Designing a nanobody against a LuxR-related regulator

The target is a LuxR C-terminal-related transcriptional regulator from Dyadobacter, possibly a single domain of it.

Target sequence: MPDFTESEENASLSDSPVTELTFREWEVLLLISEDRGNKDIAVITSLKIESIRSMRNRIGDKLMLKGHNTLAQFARQHRRALRQLFQVLFLPRRCQ

Starting nanobody, numbered sequentially along the chain: QVQLVESGGGVVQTGDSLMLSCTVSGHTFSFYLRGWFRQTPRKQREFVAAINTRSGRTIYGNSVKGRFTVSRDNAKNMVYLRMNSLKPEDTAVYFCAVFDFSLDPDDSDELYIYWGQGTQVTVSS

In silico complex, binder last:
């Protein structure tokens, strides 16, 4: 049985359920990994800032990240791998 | 080190079903995301489907959604791809994949994908 990462403020990407995220949640996660603030993310995604806060909470819940700033730390720590995974999973030849 | 062995490929007719299997062995305790890609000589490798073997959550490429099903047997450390309603466009070498993330805590992780040798699926018109 593979070991689960220990309970810490920052969870390992290896154990993360990132596959539970919707496409829109992935977009927000990647922007967080680029150190974008909620205002910038709202502009980039054309969403209200309250929607961004709600999405961050949902992303954190889905990824089982608890505590202050753990989502931002996770996203920054894994930004390259997250971007690569997003490209592999969501950028097919053609959207149809 | 991780080893991946695909099986179940072959020649089938349009409309047929086929099931591919992938046995994963070696050191795999951190690799919960596993999946399938396919490649023809003329195109880049295309994502087909993946499953998180811990949660059971699945993801499908648009071209196969509704026709293919990815599943797992964790006791045997195996992943499957059931392919229904096969079309000539599904003809490809199918690769099993395991997603591995770097463990460097001071730098951005890099995604590595471990690949099997591939198994040929040919769908005749």
């Amino acid at each position: 049985m593979p070991d689960f990462t220990e309970s810490e403020e920052n969870a390992s990407l290896s154990d993360s359920p990132v596959t539970e995220l919707t496409f829109r949640e992935w977009e927000v996660l990647l922007l967080i990994s680029e150190d974008r603030g909620n205002k910038d993310i709202a502009v980039i995604t054309s969403l209200k800032i309250e929607s961004i806060r709600s999405m961050r909470n949902r992303i954190g819940d889905k990824l089982m990240l608890k505590g202050h700033n753990t989502l931002a730390q996770f996203a920054r720590q894994h930004r390259r791998a997250l971007r690569q995974l997003f490209q592999v999973l969501f950028l097919p030849r053609r959207c149809q | 080190q991780v080893q991946l062995v695909e099986s179940g490929g072959g020649v089938v007719q349009t409309g047929d079903s086929l099931m591919l299997s992938c046995t994963v062995s070696g050191h795999t305790f951190s690799f919960y995301l596993r999946g399938w890609f396919r490649q023809t000589p003329r195109k880049q490798r295309e994502f087909v489907a993946a499953i998180n073997t811990r949660s059971g959550r699945t993801i499908y490429g648009n071209s196969v959604k509704g026709r293919f099903t990815v599943s797992r047997d964790n006791a045997k450390n195996m992943v499957y791809l059931r392919m229904n309603s096969l079309k000539p466009e599904d003809t490809a070498v199918y690769f099993c994949a395991v997603f591995d993330f770097s463990l460097d805590p001071d730098d951005s992780d890099e995604l590595y994908i471990y690949w099997g040798q591939g198994t040929q699926v040919t769908v005749s018109s």

Nothing here is tested in the laboratory: structures and changes in binding are all computed predictions.

Round 1. Mutating the nanobody's Phe101 to Asn, in CDR3, is predicted to be harmful. A large aromatic side chain becomes a small polar one, but neither version docks convincingly, so no particular contact can be blamed. The starting design is kept.

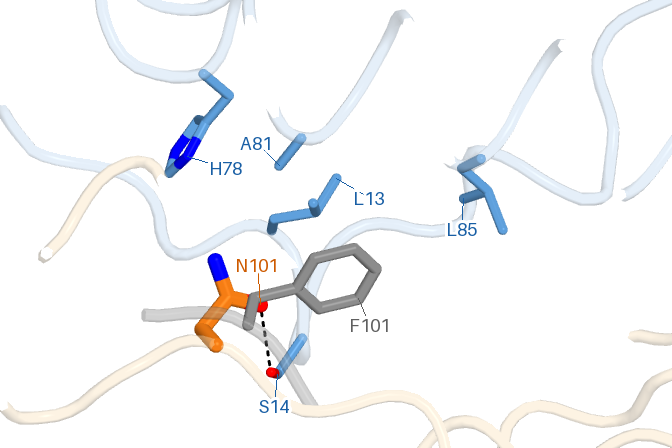
Phe101 to Asn near target Leu13, Ala81 and Leu85, with the old side chain gray, the new one orange and target residues blue. In every panel, a dashed line is a polar contact in that particular model; the discussion ignores those that don't recur across predictions.

Round 2. Ser30 to Tyr in CDR1, Arg57 to Gln in CDR2 and Phe99 to Trp in CDR3 together give a poorer predicted binder. Two side chains grow and a positive charge disappears. With still no reliable pose, the result goes unexplained, and the starting design stays.

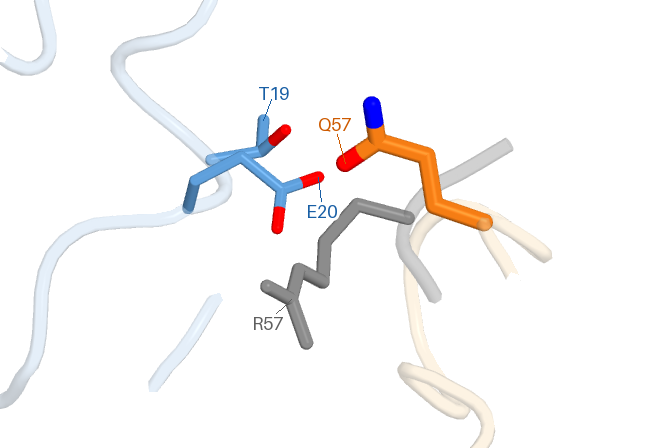
Arg57 to Gln beside target Thr19 and Glu20.

Round 3. Phe29 to Ser and Tyr32 to His in CDR1, with Ser55 to Thr in CDR2, are predicted to be beneficial. A defined pose appears, in which Thr55 lies against the target's Glu20 and hydrogen-bonds to it. Ser29 and His32 make no lasting contact, though they could influence loop shape. Credit belongs to the trio, and this becomes the best design so far.

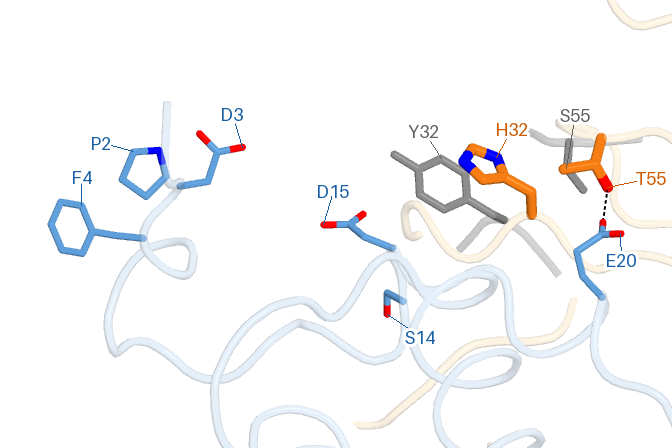
Tyr32 to His and Ser55 to Thr, with target Ser14, Asp15 and Glu20.

Round 4. Three CDR1 mutations, Ser30 to Val, Phe31 to Tyr and Leu33 to Lys, make a much poorer predicted binder. In the best design so far, Ser30 hydrogen-bonds to the target's Asp15, Phe31 rests on Ser14, Val18 and Leu85, and Leu33 meets Thr19 and Leu89. The variant has no dependable pose. It removes a hydrogen-bonding group and adds polarity to largely hydrophobic contacts, and either could matter.

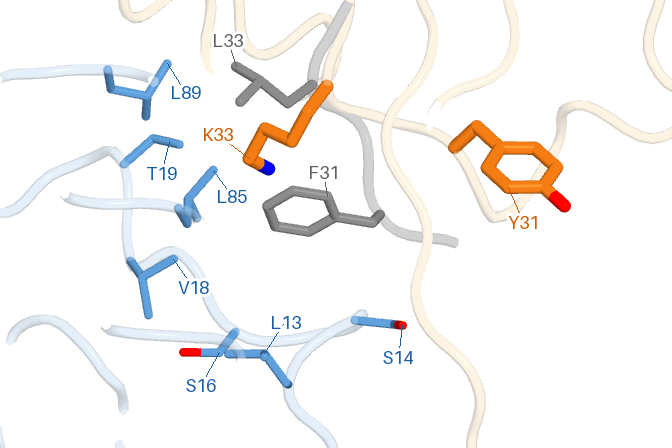
Phe31 to Tyr and Leu33 to Lys, overlaid on the earlier pose near target Val18, Thr19, Leu85 and Leu89.

Round 5. Phe99 to His, in CDR3, is predicted to be strongly deleterious. Phe99 covers Leu85, Val88 and Leu89, a hydrophobic patch on a target helix, whereas the His variant fails to settle. Histidine keeps a ring, but its polar nitrogens probably find no partners there. Phe99 stays.

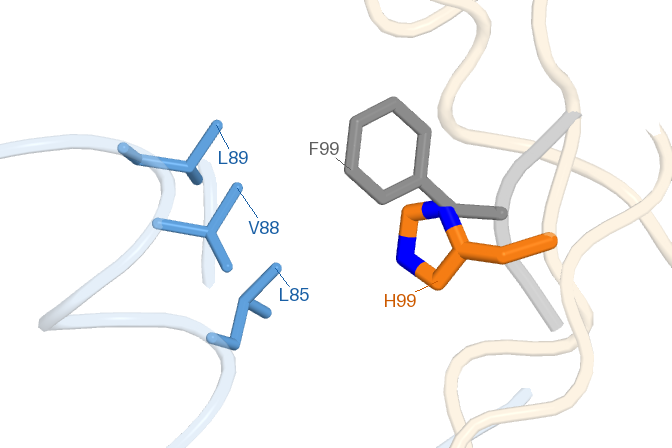
Phe99 to His, overlaid on the earlier pose with target Leu85, Val88 and Leu89.

Round 6. Ser30 to Phe yields a poorer predicted binder. Phenylalanine cannot make serine's side-chain hydrogen bond to the target's Asp15, and the pose becomes uncertain. A small polar group seems a better neighbor for this carboxylate, and Ser30 is retained.

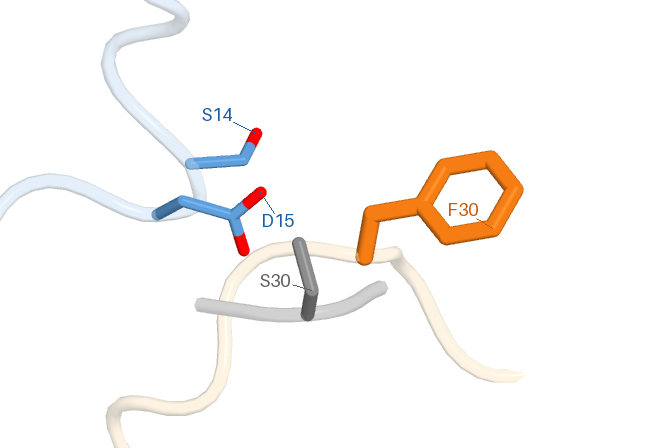
Ser30 to Phe beside target Ser14 and Asp15.

Round 7. His32 to Tyr, Thr55 to Ser and Phe101 to Leu are together predicted to be harmful. The first two restore starting residues, while the third shrinks a side chain that sits against the target's Leu13 and Ala81. No clear pose survives. Poorer packing there or at Glu20 is plausible, but the effects cannot be separated, and all three are dropped.

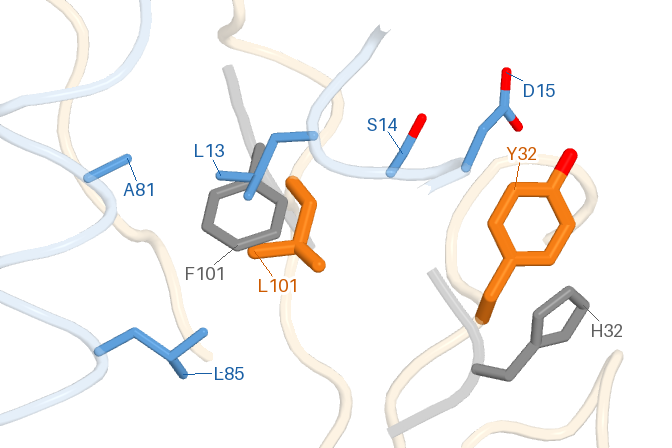
Phe101 to Leu and His32 to Tyr, with target Leu13, Asp15 and Ala81.

Round 8. With Leu111 to Arg, in CDR3, the nanobody is a far poorer predicted binder. Leu111 nestles against the target's Gln84 and Leu85 and makes a backbone hydrogen bond to Gln84. Arginine has the same backbone, so the loss of reliable docking probably reflects a side chain ill suited to this partly hydrophobic spot. Leu111 remains.

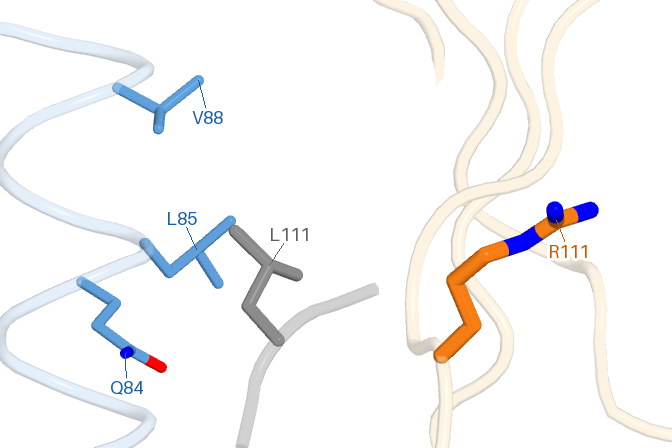
Leu111 to Arg, overlaid on the earlier pose with target Gln84, Leu85 and Val88.

Round 9. Leu33 to Tyr is predicted to be very harmful. Leucine fits against the target's Thr19 and Leu89, while the tyrosine variant cannot be placed with confidence. The site may not accommodate a rigid ring tipped with a hydroxyl, and leucine is kept.

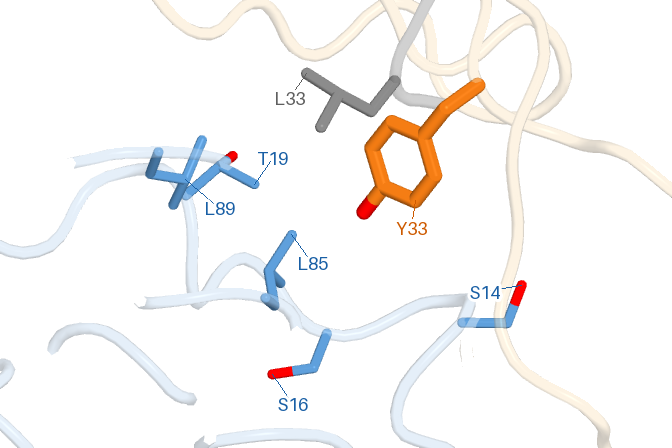
Leu33 to Tyr near target Thr19, Leu85 and Leu89.

Round 10. Combining Leu33 to Asn, Arg57 to His and Leu111 to Tyr is predicted to be severely deleterious. Both leucines give up their aliphatic contacts, and Arg57, which forms a salt bridge with the target's Glu20, becomes shorter and mostly uncharged. Any of these could account for the unresolved pose. None is adopted.

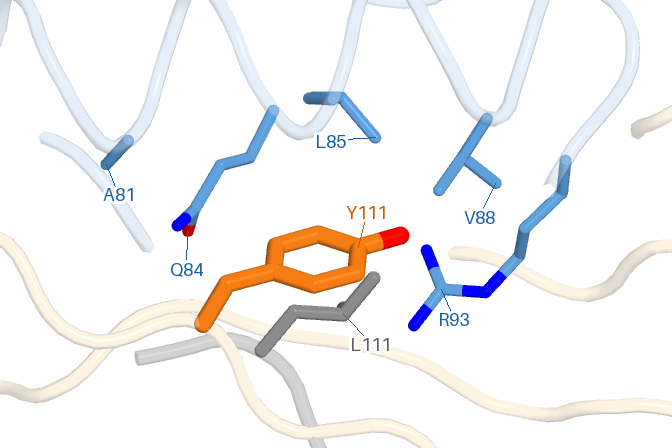
Leu111 to Tyr among target Gln84, Leu85 and Val88.

Round 11. Phe31 to Tyr, now alone, produces a poorer predicted binder. Phe31 shares a backbone hydrogen bond with the target's Ser14 and leans on Val18 and Leu85. One added hydroxyl is enough to unsettle the pose, perhaps because it is crowded or lacks a partner. Phe31 is retained.

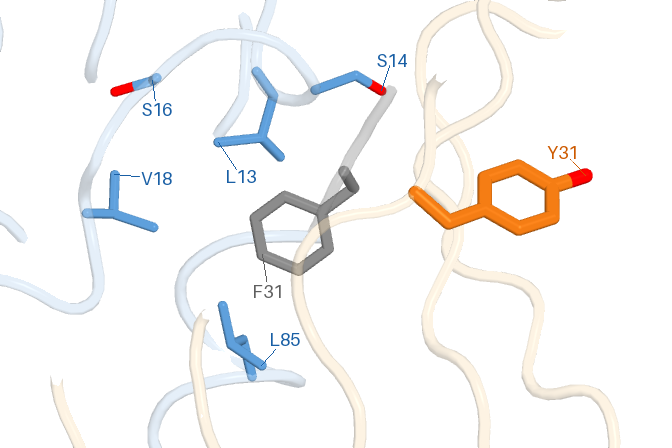
Phe31 to Tyr, overlaid on the earlier pose with target Ser14, Val18 and Leu85.

Round 12. Ser30 to Asn, Phe101 to Tyr and, also in CDR3, Asp107 to Lys are predicted to be roughly neutral. The pose shifts. Asn30 only grazes the target's Ser14 instead of bonding to Asp15, Tyr101 brushes Leu13, Ser14 and His78, and Lys107 lacks aspartate's faint contact with Arg80. The nanobody's Phe31 trades Val18 for Leu13, and its Leu33 leaves Thr19 and Leu89. New contacts may compensate: nanobody Gln44 reaches Arg93, and Asn52 hydrogen-bonds to the Ser14 backbone. The round 3 design remains the best so far.

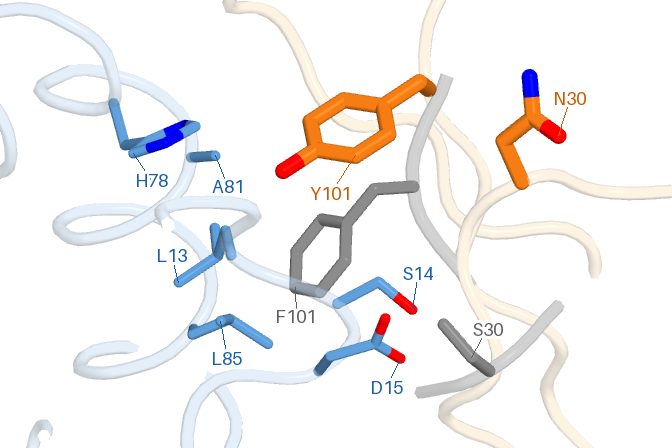
Phe101 to Tyr and Ser30 to Asn, with target Leu13, Ser14, Asp15 and His78.

Round 13. Returning Ser29 to Phe is predicted to be deleterious. Ser29 has no persistent target contact, so contacts do not explain why the pose turns unreliable. The result suggests that serine contributed in round 3, possibly through the shape of CDR1, and it stays.

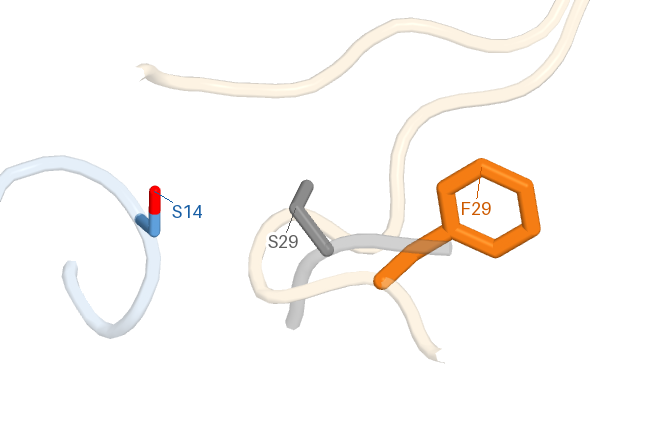
Ser29 to Phe, overlaid on the earlier pose near target Ser14.

Round 14. Phe99 to Arg gives a much poorer predicted binder, with no trustworthy pose. It would place a charge against the target's Leu85, Val88 and Leu89. As with histidine, the likely problem is polarity on a hydrophobic patch, and Phe99 is kept.

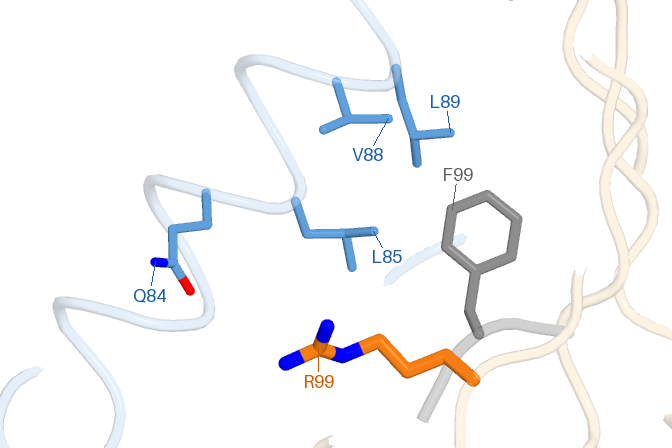
Phe99 to Arg, overlaid on the earlier pose with target Leu85, Val88 and Leu89.

Round 15. Leu33 to Val, with Leu103 to Pro and Leu111 to Ser in CDR3, is predicted to be highly harmful. The shorter residues at 33 and 111 may fall short of the target's Leu89 and Leu85. Leu103 has no regular contact, but proline could distort its loop. No stable placement emerges to distinguish these causes, and the set is discarded.

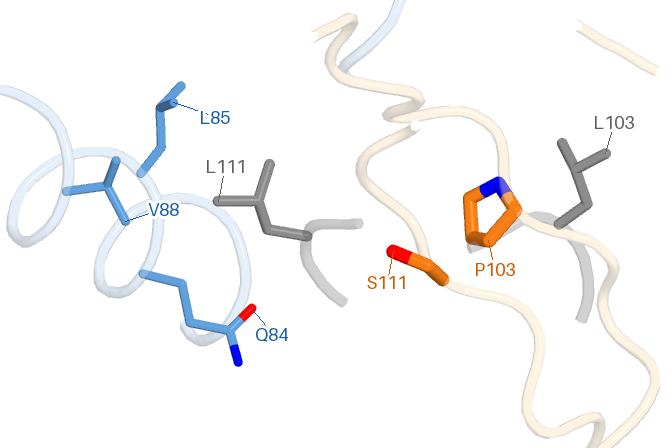
Leu111 to Ser and Leu103 to Pro, overlaid on the earlier pose with target Gln84, Leu85 and Val88.

Round 16. Thr55 to Ile makes a poorer predicted binder. Isoleucine keeps threonine's branching but has no hydroxyl to offer the target's Glu20, and docking becomes doubtful. Serine, which does have one, appears only in poorly docked designs, so the hydroxyl and methyl may both matter. Thr55 stays.

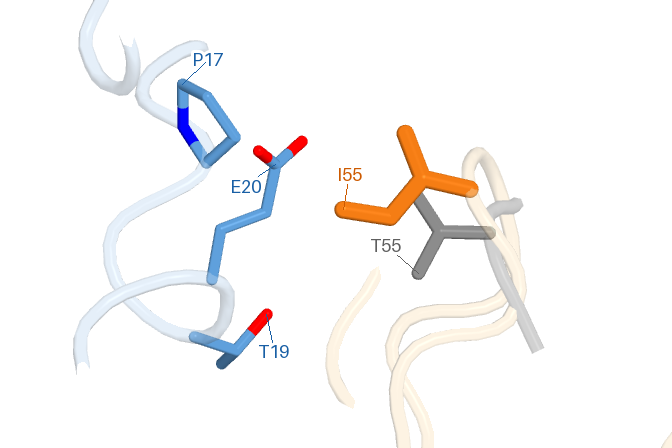
Thr55 to Ile near target Pro17, Thr19 and Glu20.

Round 17. Arg54 to Lys, in CDR2, is predicted to be helpful. Arginine just skims the target's Pro17, and lysine keeps the charge without any consistent contact. Elsewhere, the nanobody's Ile59 now reaches Phe90 and its Leu111 reaches Val88, so the benefit appears indirect. This becomes the best design so far.

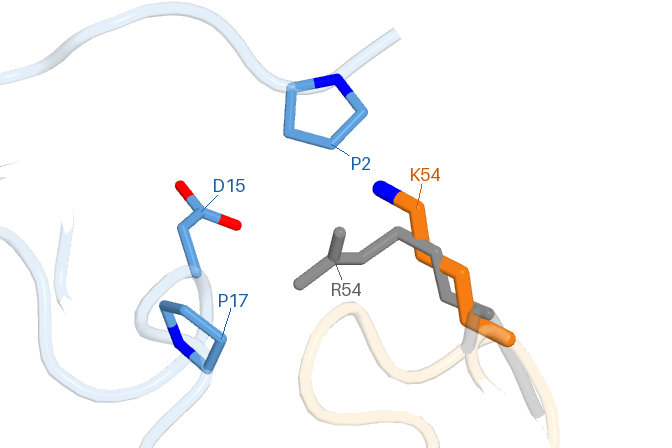
Arg54 to Lys near target Asp15 and Pro17.

Round 18. Phe99 to Thr, Asp109 to His and Glu110 to Gln, all in CDR3, give a far poorer predicted binder. Asp109 hydrogen-bonds to the target's His78 and Glu110 forms a salt bridge with Arg80, but the variant has no credible pose. Losing Phe99 might suffice, judging from rounds 5 and 14, so the cost of removing the acids is unknown. All three are rejected.

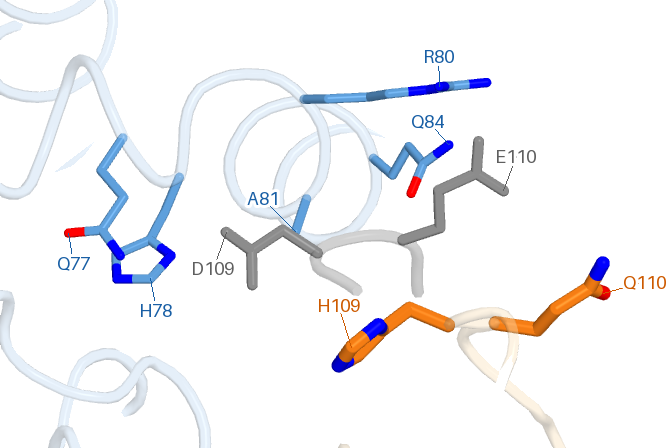
Asp109 to His and Glu110 to Gln, overlaid on the earlier pose with target His78, Arg80 and Ala81.

Round 19. Asp109 to Trp is predicted to be beneficial. In place of aspartate's hydrogen bond, tryptophan stacks its side chain against the target's His78 and forms a backbone hydrogen bond with Ala81. The nanobody's Asp104 and Asp106 gain salt bridges to Arg80, although its Phe31 loses Leu85. The broad indole may help seat CDR3 along this helix, and the mutation is kept.

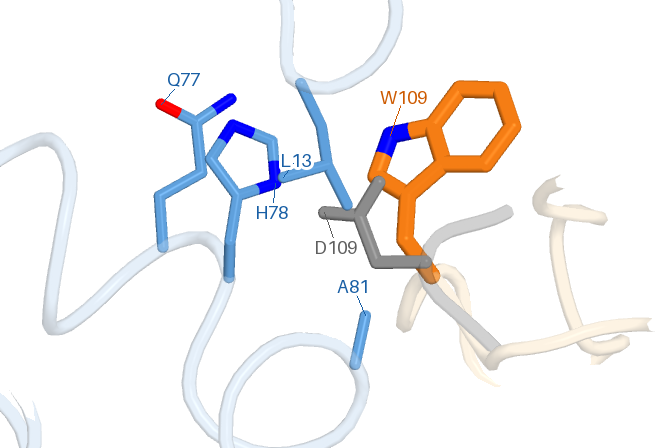
Asp109 to Trp with target Leu13, His78 and Ala81.

The best design overall comes from round 19 and carries Phe29 to Ser, Tyr32 to His, Arg54 to Lys, Ser55 to Thr and Asp109 to Trp. It is a far better predicted binder than the start, though its interface is modelled with only moderate confidence.

Final nanobody: QVQLVESGGGVVQTGDSLMLSCTVSGHTSSFHLRGWFRQTPRKQREFVAAINTKTGRTIYGNSVKGRFTVSRDNAKNMVYLRMNSLKPEDTAVYFCAVFDFSLDPDDSWELYIYWGQGTQVTVSS

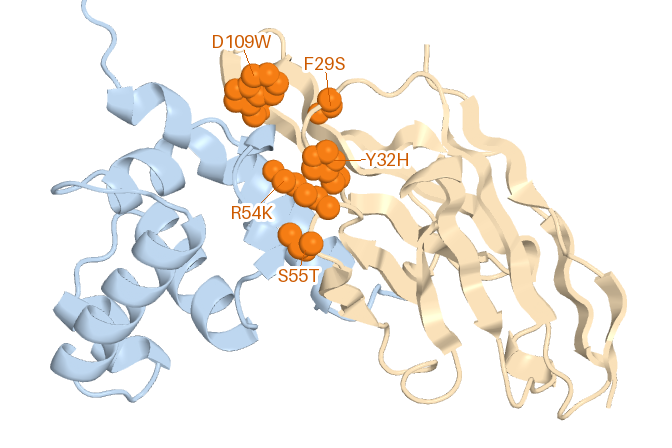
The final complex, with the target pale blue, the nanobody pale orange and side chains that differ from the start as orange spheres.

The predictions favor hydrophobic side chains over the target's Leu85, Val88, Leu89 and Phe90. The nanobody's Phe99, Leu33 and Leu111 appear central, with support from Ile59 and the framework's Phe37 and Phe47. Nearby, Phe31 covers Ser14, Val18 and Thr19, and Phe101 meets Leu13 and Ala81.

Around these contacts, the predictions favor small hydrogen-bonding residues, with Ser30 facing the target's Asp15 and Thr55 facing Glu20, and a large aromatic at 109 against His78. The nanobody's Asp104, Asp106 and Glu110 complement Arg80, although none is tested alone. Ser29 and Lys54 are preferred despite making no steady contact. The changes to avoid, on these predictions, are polar or charged residues at 99, a charge at 111, tyrosine at 31 or 33, phenylalanine at 29, and purely hydrophobic side chains at 30 or 55.